Engineer: The target is a DUF1795 domain-containing protein from a Planctomycetaceae bacterium. Its site combines strands and loops with a helical surface bearing positive charges.

Target sequence: MVATRSRKSVTRRTGAVVVSLVVLAAGCDSRPSAPALRDSAVYTNEDAGLKFLVPTGWTCSASAVLPSQIEREIVLAQWRMRTPVQGASVEILCFDKEQRFDLHRYHSGPSHGSKQWNSQTDPAEITINGNSATRLTYVAEISGTEMRKHVVCFRRGLRVFSFIGLFYDNDEKAEQQLQRALDSIQWQG

Starting minibinder, 66 residues: MSREEFLKKLDEIEDDIDDIRWALNYIEFEHRDPKNPLTDEESKIIEEMYDSLDKMEDKIEELRKL

Modelled complex:
Amino acid sequence: MVATRSRKSVTRRTGAVVVSLVVLAAGCDSRPSAPALRDSAVYTNEDAGLKFLVPTGWTCSASAVLPSQIEREIVLAQWRMRTPVQGASVEILCFDKEQRFDLHRYHSGPSHGSKQWNSQTDPAEITINGNSATRLTYVAEISGTEMRKHVVCFRRGLRVFSFIGLFYDNDEKAEQQLQRALDSIQWQG
Amino acid sequence: MSREEFLKKLDEIEDDIDDIRWALNYIEFEHRDPKNPLTDEESKIIEEMYDSLDKMEDKIEELRKL
């Protein structure tokens, strides 16, 4: 019971939140901070060369420093979204790209309480602020509710950074907030 | 218009205010780059815009309570 008050403590495996000091140190880069924005925060991860504007009302539930070696995957950060519909969240996964890695196969498998995620649309190649990304949109029924898993993957060198929104399929506010964060992404390096 | 329709219109106005706040946040975020910072005058005007939006939200809440 450590990171923030709204989550179970500790490990990556379980889809539960957070645990090691390294995990809790995410967003603690040494960059001089500007004054806080009036309604929003800036997420910064210097080792990933990533920053973006965090939409108002998002509550961080996990964060981690990007290690030099990634065994399988790491959750760099997680937030709960503030929406009229409960259960909206977003996370950033990072993993090493393999020569034959299939993003659809990776993201359609078991995660977030479903054994299988069904494609809602074909994978789309998109551009966000001049950066190429792949959008993958899935649906699954979880406990009687149709959920959407909205994934946007950025390939940066030998790594993939996946922004994953999980929210009710009809939660227009969660989708809007995810898109706002994505549109503010700045990559350095 | 019914009371329900009235409150729904206030919700729509609140959504529009939220969109404006986001645009201001985005402008400030983009100008934290040292190459193109906001001037003190621009920052002051933007703060006044936030204050105006806060006042509008207060008035919306007053209307909800009538």

Analyst: Every structure and outcome here is a computed prediction, with no binding measurements behind it. The binder's first helix makes most of the contacts: Trp22 lies against target Leu53, Pro55 and Arg180, while Phe29 covers a patch formed by target Val42, Lys51, Phe52, Leu53, Ser184 and Gln186.

Engineer: What do D18Y, E28Q and F29Y do?

Analyst: Together they are predicted to be damaging, so the starting design stays. Replacing Asp18 removes a charge that pairs with target Arg180, but the variant has no reliable pose, and no single mutation can be blamed.

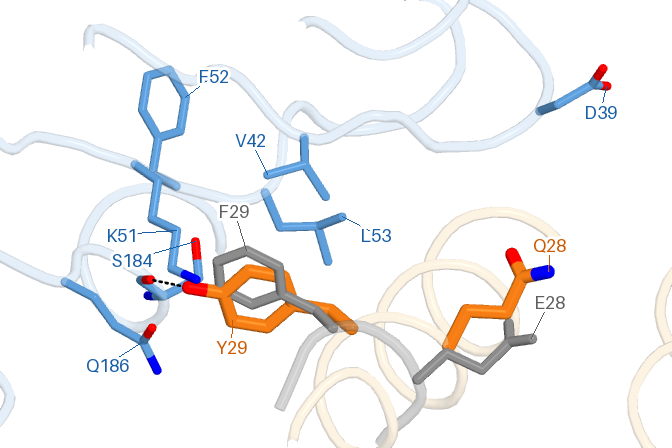
F29Y and E28Q near target Val42, Lys51 and Leu53, with old side chains gray, new ones orange and target residues blue. Here and below, any dashes link polar atoms that lie close in one sampled model; the discussion ignores those that don't recur across predictions.

Engineer: How about E14Q, D15V and W22Y?

Analyst: This variant is predicted to be strongly advantageous and becomes the running best. Tyr22 keeps tryptophan's packing partners, adds target Val54, and hydrogen-bonds to the backbone of target Leu53 and Arg180. Val15 trades a salt bridge with target Lys173 for packing against that lysine and the target's Arg82–Pro84 loop, where Gln14 now meets Arg82. The binder shifts, losing links to target Asp39 and Ser40. The added packing and hydrogen bonds probably outweigh the losses.

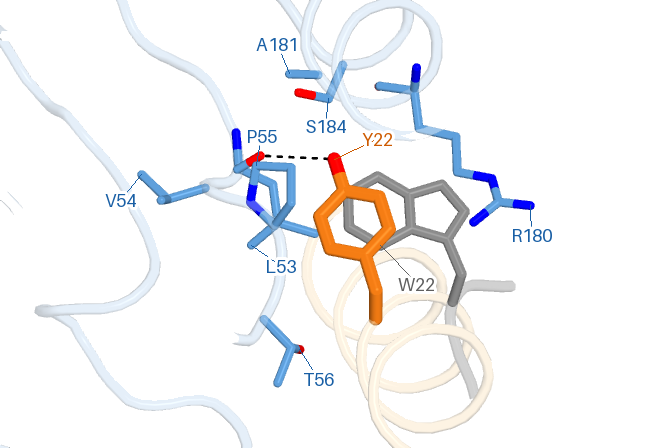
W22Y among target Leu53, Val54, Pro55 and Arg180.

Engineer: And F29Y with R32E?

Analyst: The pair is predicted to be advantageous and is carried forward. Tyr29 covers the same patch as phenylalanine and adds a hydrogen bond to the backbone of target Ser184. Reversing the charge at binder position 32 moves its salt bridge from target Asp39 to Lys51. Either mutation could supply the gain.

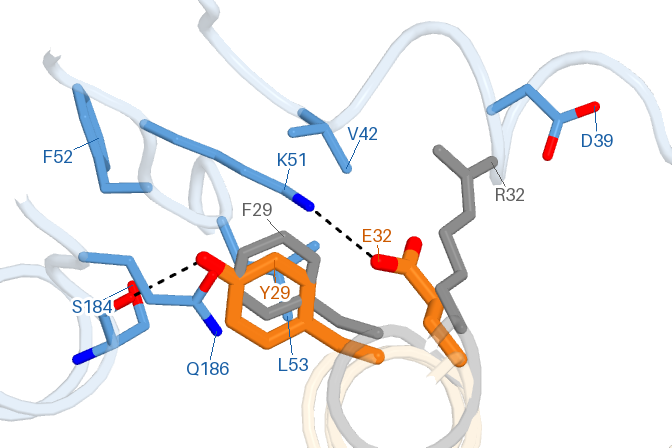
F29Y and R32E with target Asp39, Lys51 and Ser184.

Engineer: What comes of K9L, D16E and E28Q?

Analyst: They are predicted to be tolerated, leaving the running best unchanged. Binder position 9 stays off the interface, and Glu16 preserves aspartate's salt bridge to target Lys173. Neutral Gln28 gives up a bridge to target Arg38, which suggests that pairing is dispensable.

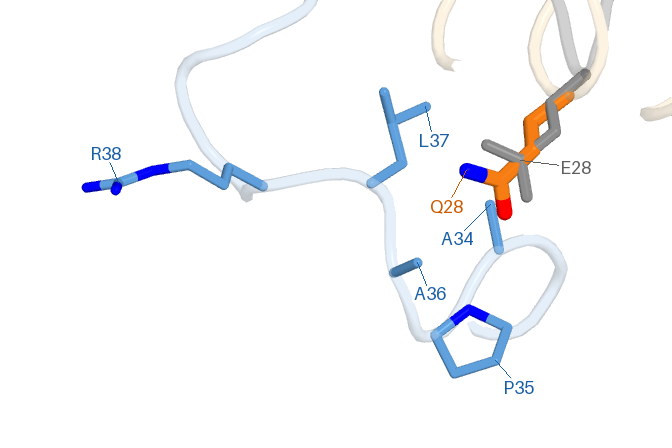
E28Q beside the target stretch from Ala34 to Arg38.

Engineer: What about D19N, R21K, Y22F and Y50L?

Analyst: The set is predicted to be damaging and is dropped. Phe22 packs as tyrosine does but, lacking the hydroxyl, loses the hydrogen bonds to the target backbone. Asn19 forfeits salt bridges to target Lys173 and Arg180. Those losses seem likelier causes than Lys21, which still meets target Thr56, or Leu50, which only grazes the target.

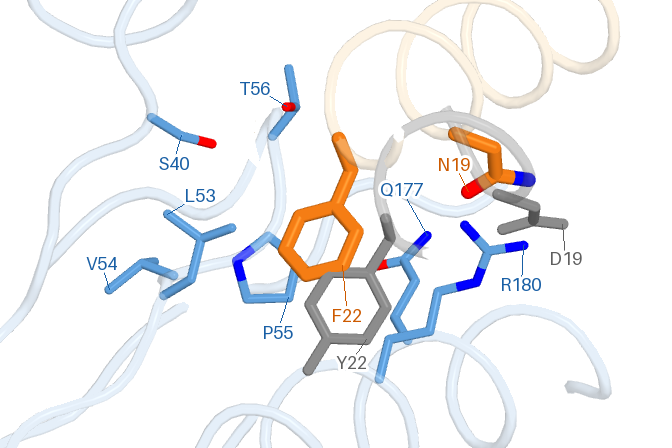
Y22F and D19N near target Leu53, Pro55 and Arg180.

Engineer: How do E12Q, Y22R and E28G fare?

Analyst: They are predicted to be severely damaging, and none is kept. The binder cannot be placed with confidence. Plausibly, a flexible, positive Arg22 is a poor substitute for a ring lying against target Arg180, though the other mutations may contribute.

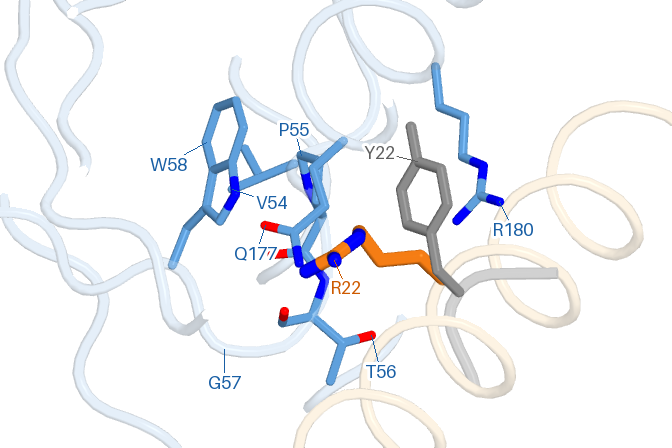
Y22R, overlaid on the earlier pose, near target Pro55, Thr56 and Arg180.

Engineer: And V15D, Y22W, E28Q and Y50K?

Analyst: This combination is predicted to be damaging, so the running best stands. Asp15 regains its salt bridge to target Lys173 but loses valine's loop packing, and Trp22 lacks tyrosine's hydrogen bonds. In the shifted pose, Gln28 and Lys50 lie by target Leu37. The two reversions probably account for the decline.

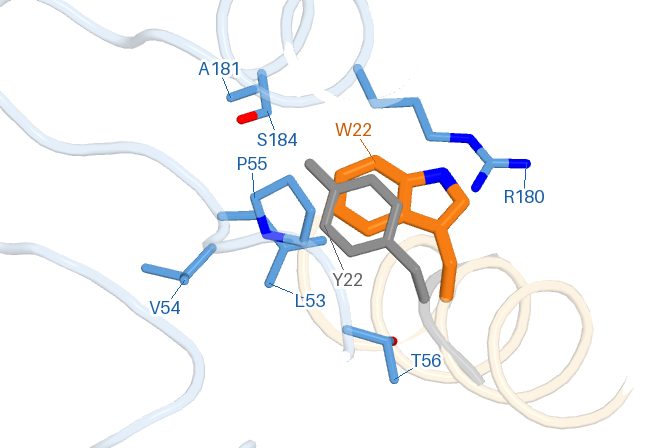
Y22W against target Leu53, Pro55 and Arg180.

Engineer: What happens with V15I, D18K and Y29K?

Analyst: The variant is predicted to be highly damaging and is discarded. With no dependable pose, I can only infer from the old contacts: Lys18 puts a positive charge where aspartate pairs with target Arg82, and Lys29 removes the ring beside target Lys51. Ile15 cannot be judged separately.

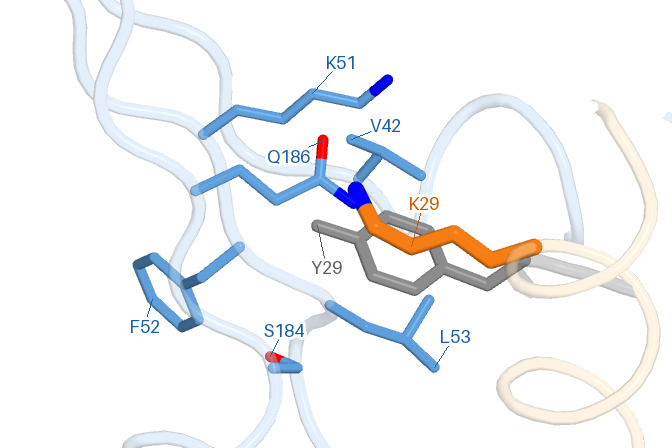
Y29K, superimposed on the earlier pose, with target Val42, Lys51 and Phe52.

Engineer: How about R21I, E28D, Y29K and E47S?

Analyst: These too are predicted to be severely damaging and are left behind. Again the placement is uncertain. The recurrence of Y29K suggests that lysine cannot replace a broad aromatic surface on the target's strands, although neither variant isolates it.

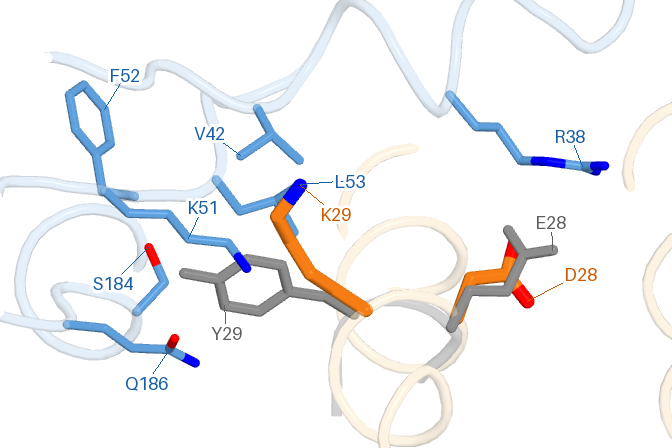
Y29K and E28D, overlaid on the earlier pose, near target Arg38, Lys51 and Leu53.

Engineer: What do S2T and N25E do?

Analyst: They are predicted to be tolerated, with no clear gain, and are not adopted. Binder position 2 has no lasting target contact either way. Glu25 exchanges asparagine's packing against target Leu53 for a hydrogen bond to Thr56, apparently an even trade.

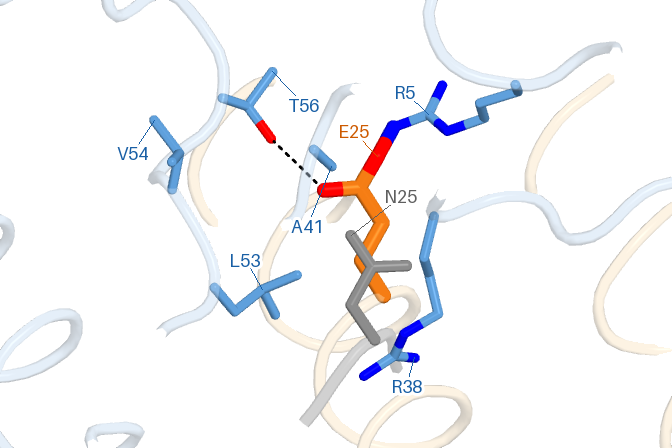
N25E near target Leu53 and Thr56.

Engineer: And N25E with E28Q, E30Q and Y50K?

Analyst: The four are predicted to be advantageous and join the running best. The contacts do not explain why. The pose shifts, Glu25 only brushes target Leu53 and Thr56, Gln28 loses the bridge to target Arg38, and binder positions 30 and 50 remain off the interface.

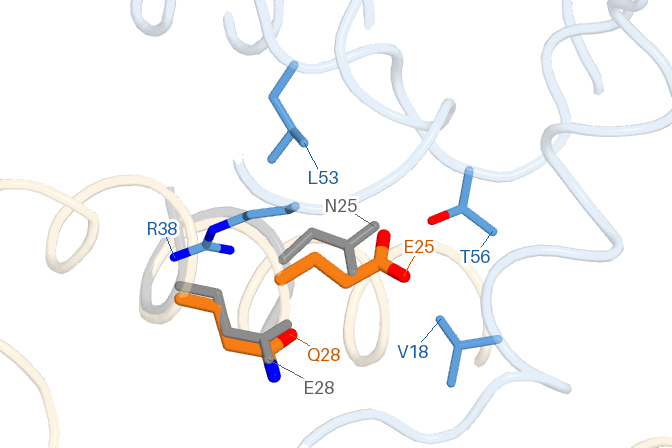
N25E and E28Q near target Arg38, Leu53 and Thr56, with the old binder overlaid on the new pose.

Engineer: What about V15E and Q28E?

Analyst: That pair is predicted to be very damaging and is rejected. Of valine's partners, Glu15 retains only target Pro84. The binder moves, and its Asp16 loses the bridge to target Lys173. Since position 28 has no steady contact before or after, losing the compact, nonpolar valine is the likelier cause.

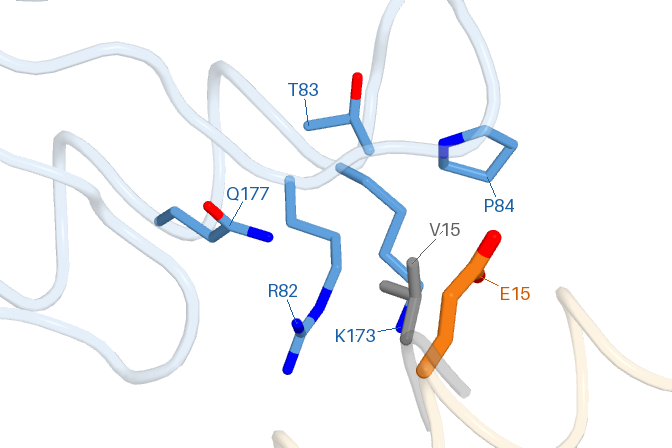
V15E beside target Arg82, Thr83, Pro84 and Lys173.

Engineer: How do Y22W, Y29H and E47A fare?

Analyst: They are predicted to be severely damaging, so nothing carries forward. Trp22 loses the hydrogen bonds to the target backbone, and the smaller His29 holds only Leu53 of its target patch. As the pose shifts, binder Asp16 and Glu32 lose their salt bridges. Position 47 stays out of contact, which points to the two ring replacements.

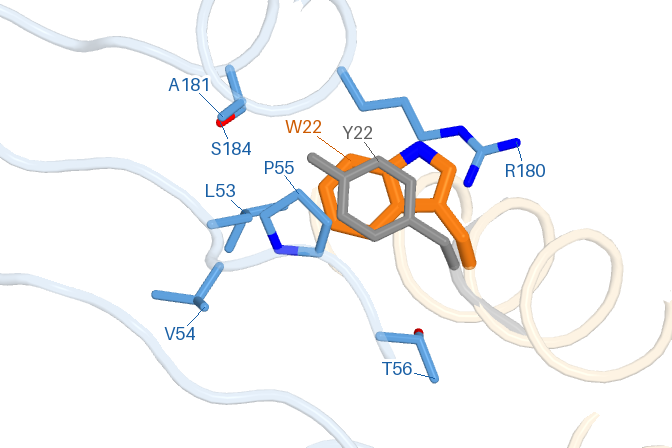
Y22W with target Leu53, Pro55, Arg180 and Ser184.

Engineer: What comes of D19E, R21H and E25Q?

Analyst: The variant is predicted to be tolerated, without displacing the running best. Glu19 keeps the bridges to target Lys173 and Arg180, suggesting that charge matters more than length there. His21 and Gln25 gain hydrogen bonds to target Thr56, perhaps offset by binder Asp16 losing its bridge in the shifted pose.

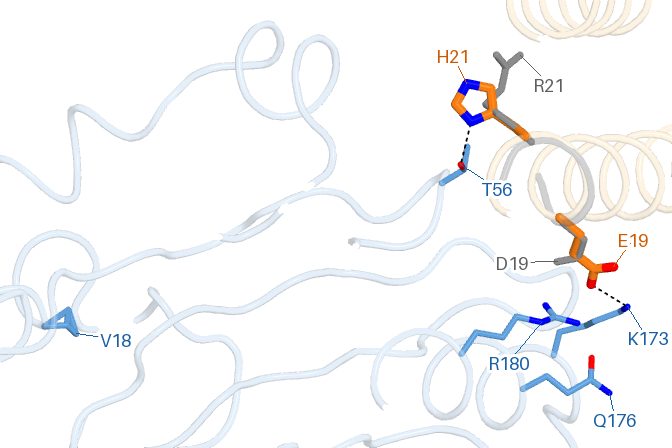
D19E and R21H near target Thr56, Lys173 and Arg180.

Engineer: And E12D with H31Y?

Analyst: These are predicted to be damaging and are not kept. The shorter Asp12 scarcely reaches target Pro84, which glutamate rests against, while binder position 31 makes no steady contact. Reduced loop packing may be responsible, though the binder also shifts and gains contacts around target Leu37.

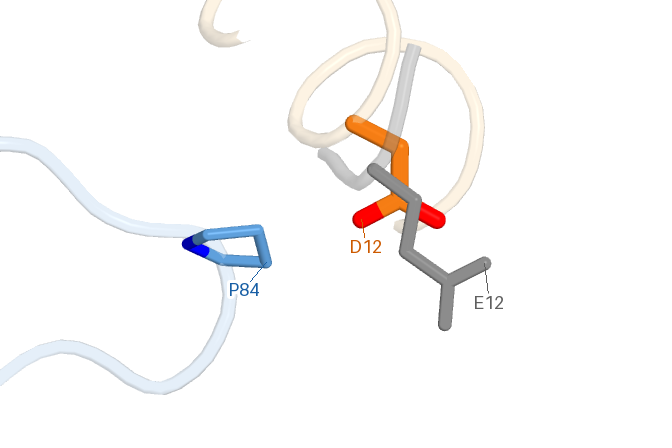
E12D beside target Pro84.

Engineer: Which design is best overall?

Analyst: The one carrying E14Q, D15V, W22Y, N25E, E28Q, F29Y, E30Q, R32E and Y50K. It is predicted to be far better than the start, with a confidently modelled interface.

Final sequence: MSREEFLKKLDEIQVDIDDIRYALEYIQYQHEDPKNPLTDEESKIIEEMKDSLDKMEDKIEELRKL

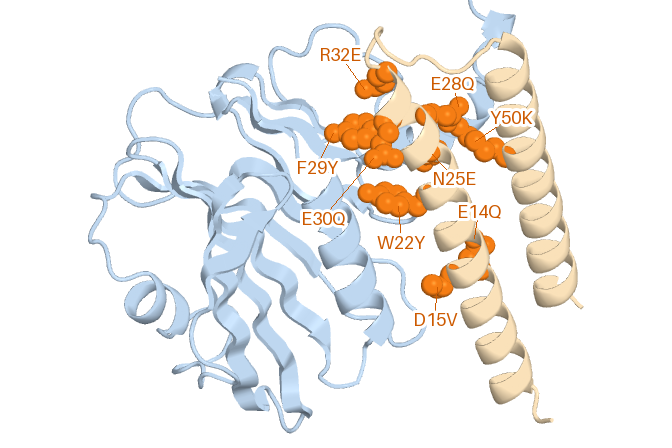
The final complex, with the target pale blue, the binder pale orange and side chains that differ from the start as orange spheres.

Engineer: What does this target want from a binder?

Analyst: The predictions favor one helix presenting a compact, nonpolar Val15 to the target's Arg82–Pro84 loop, and tyrosines at 22 and 29 that both pack and hydrogen-bond to the target backbone. Around them, they favor acids facing positive target residues: Asp16 toward Lys173, Asp18 toward Arg82, aspartate or glutamate at 19 toward Lys173 and Arg180, and Glu32 toward Lys51. Binder position 12 seems to need enough length to reach target Pro84.

Because the mutations come in groups, these individual preferences are inferences. On that basis, the predictions favor avoiding an acid at 15, a neutral residue at 19, a positive charge at 18, 22 or 29, tryptophan or phenylalanine at 22, and histidine at 29.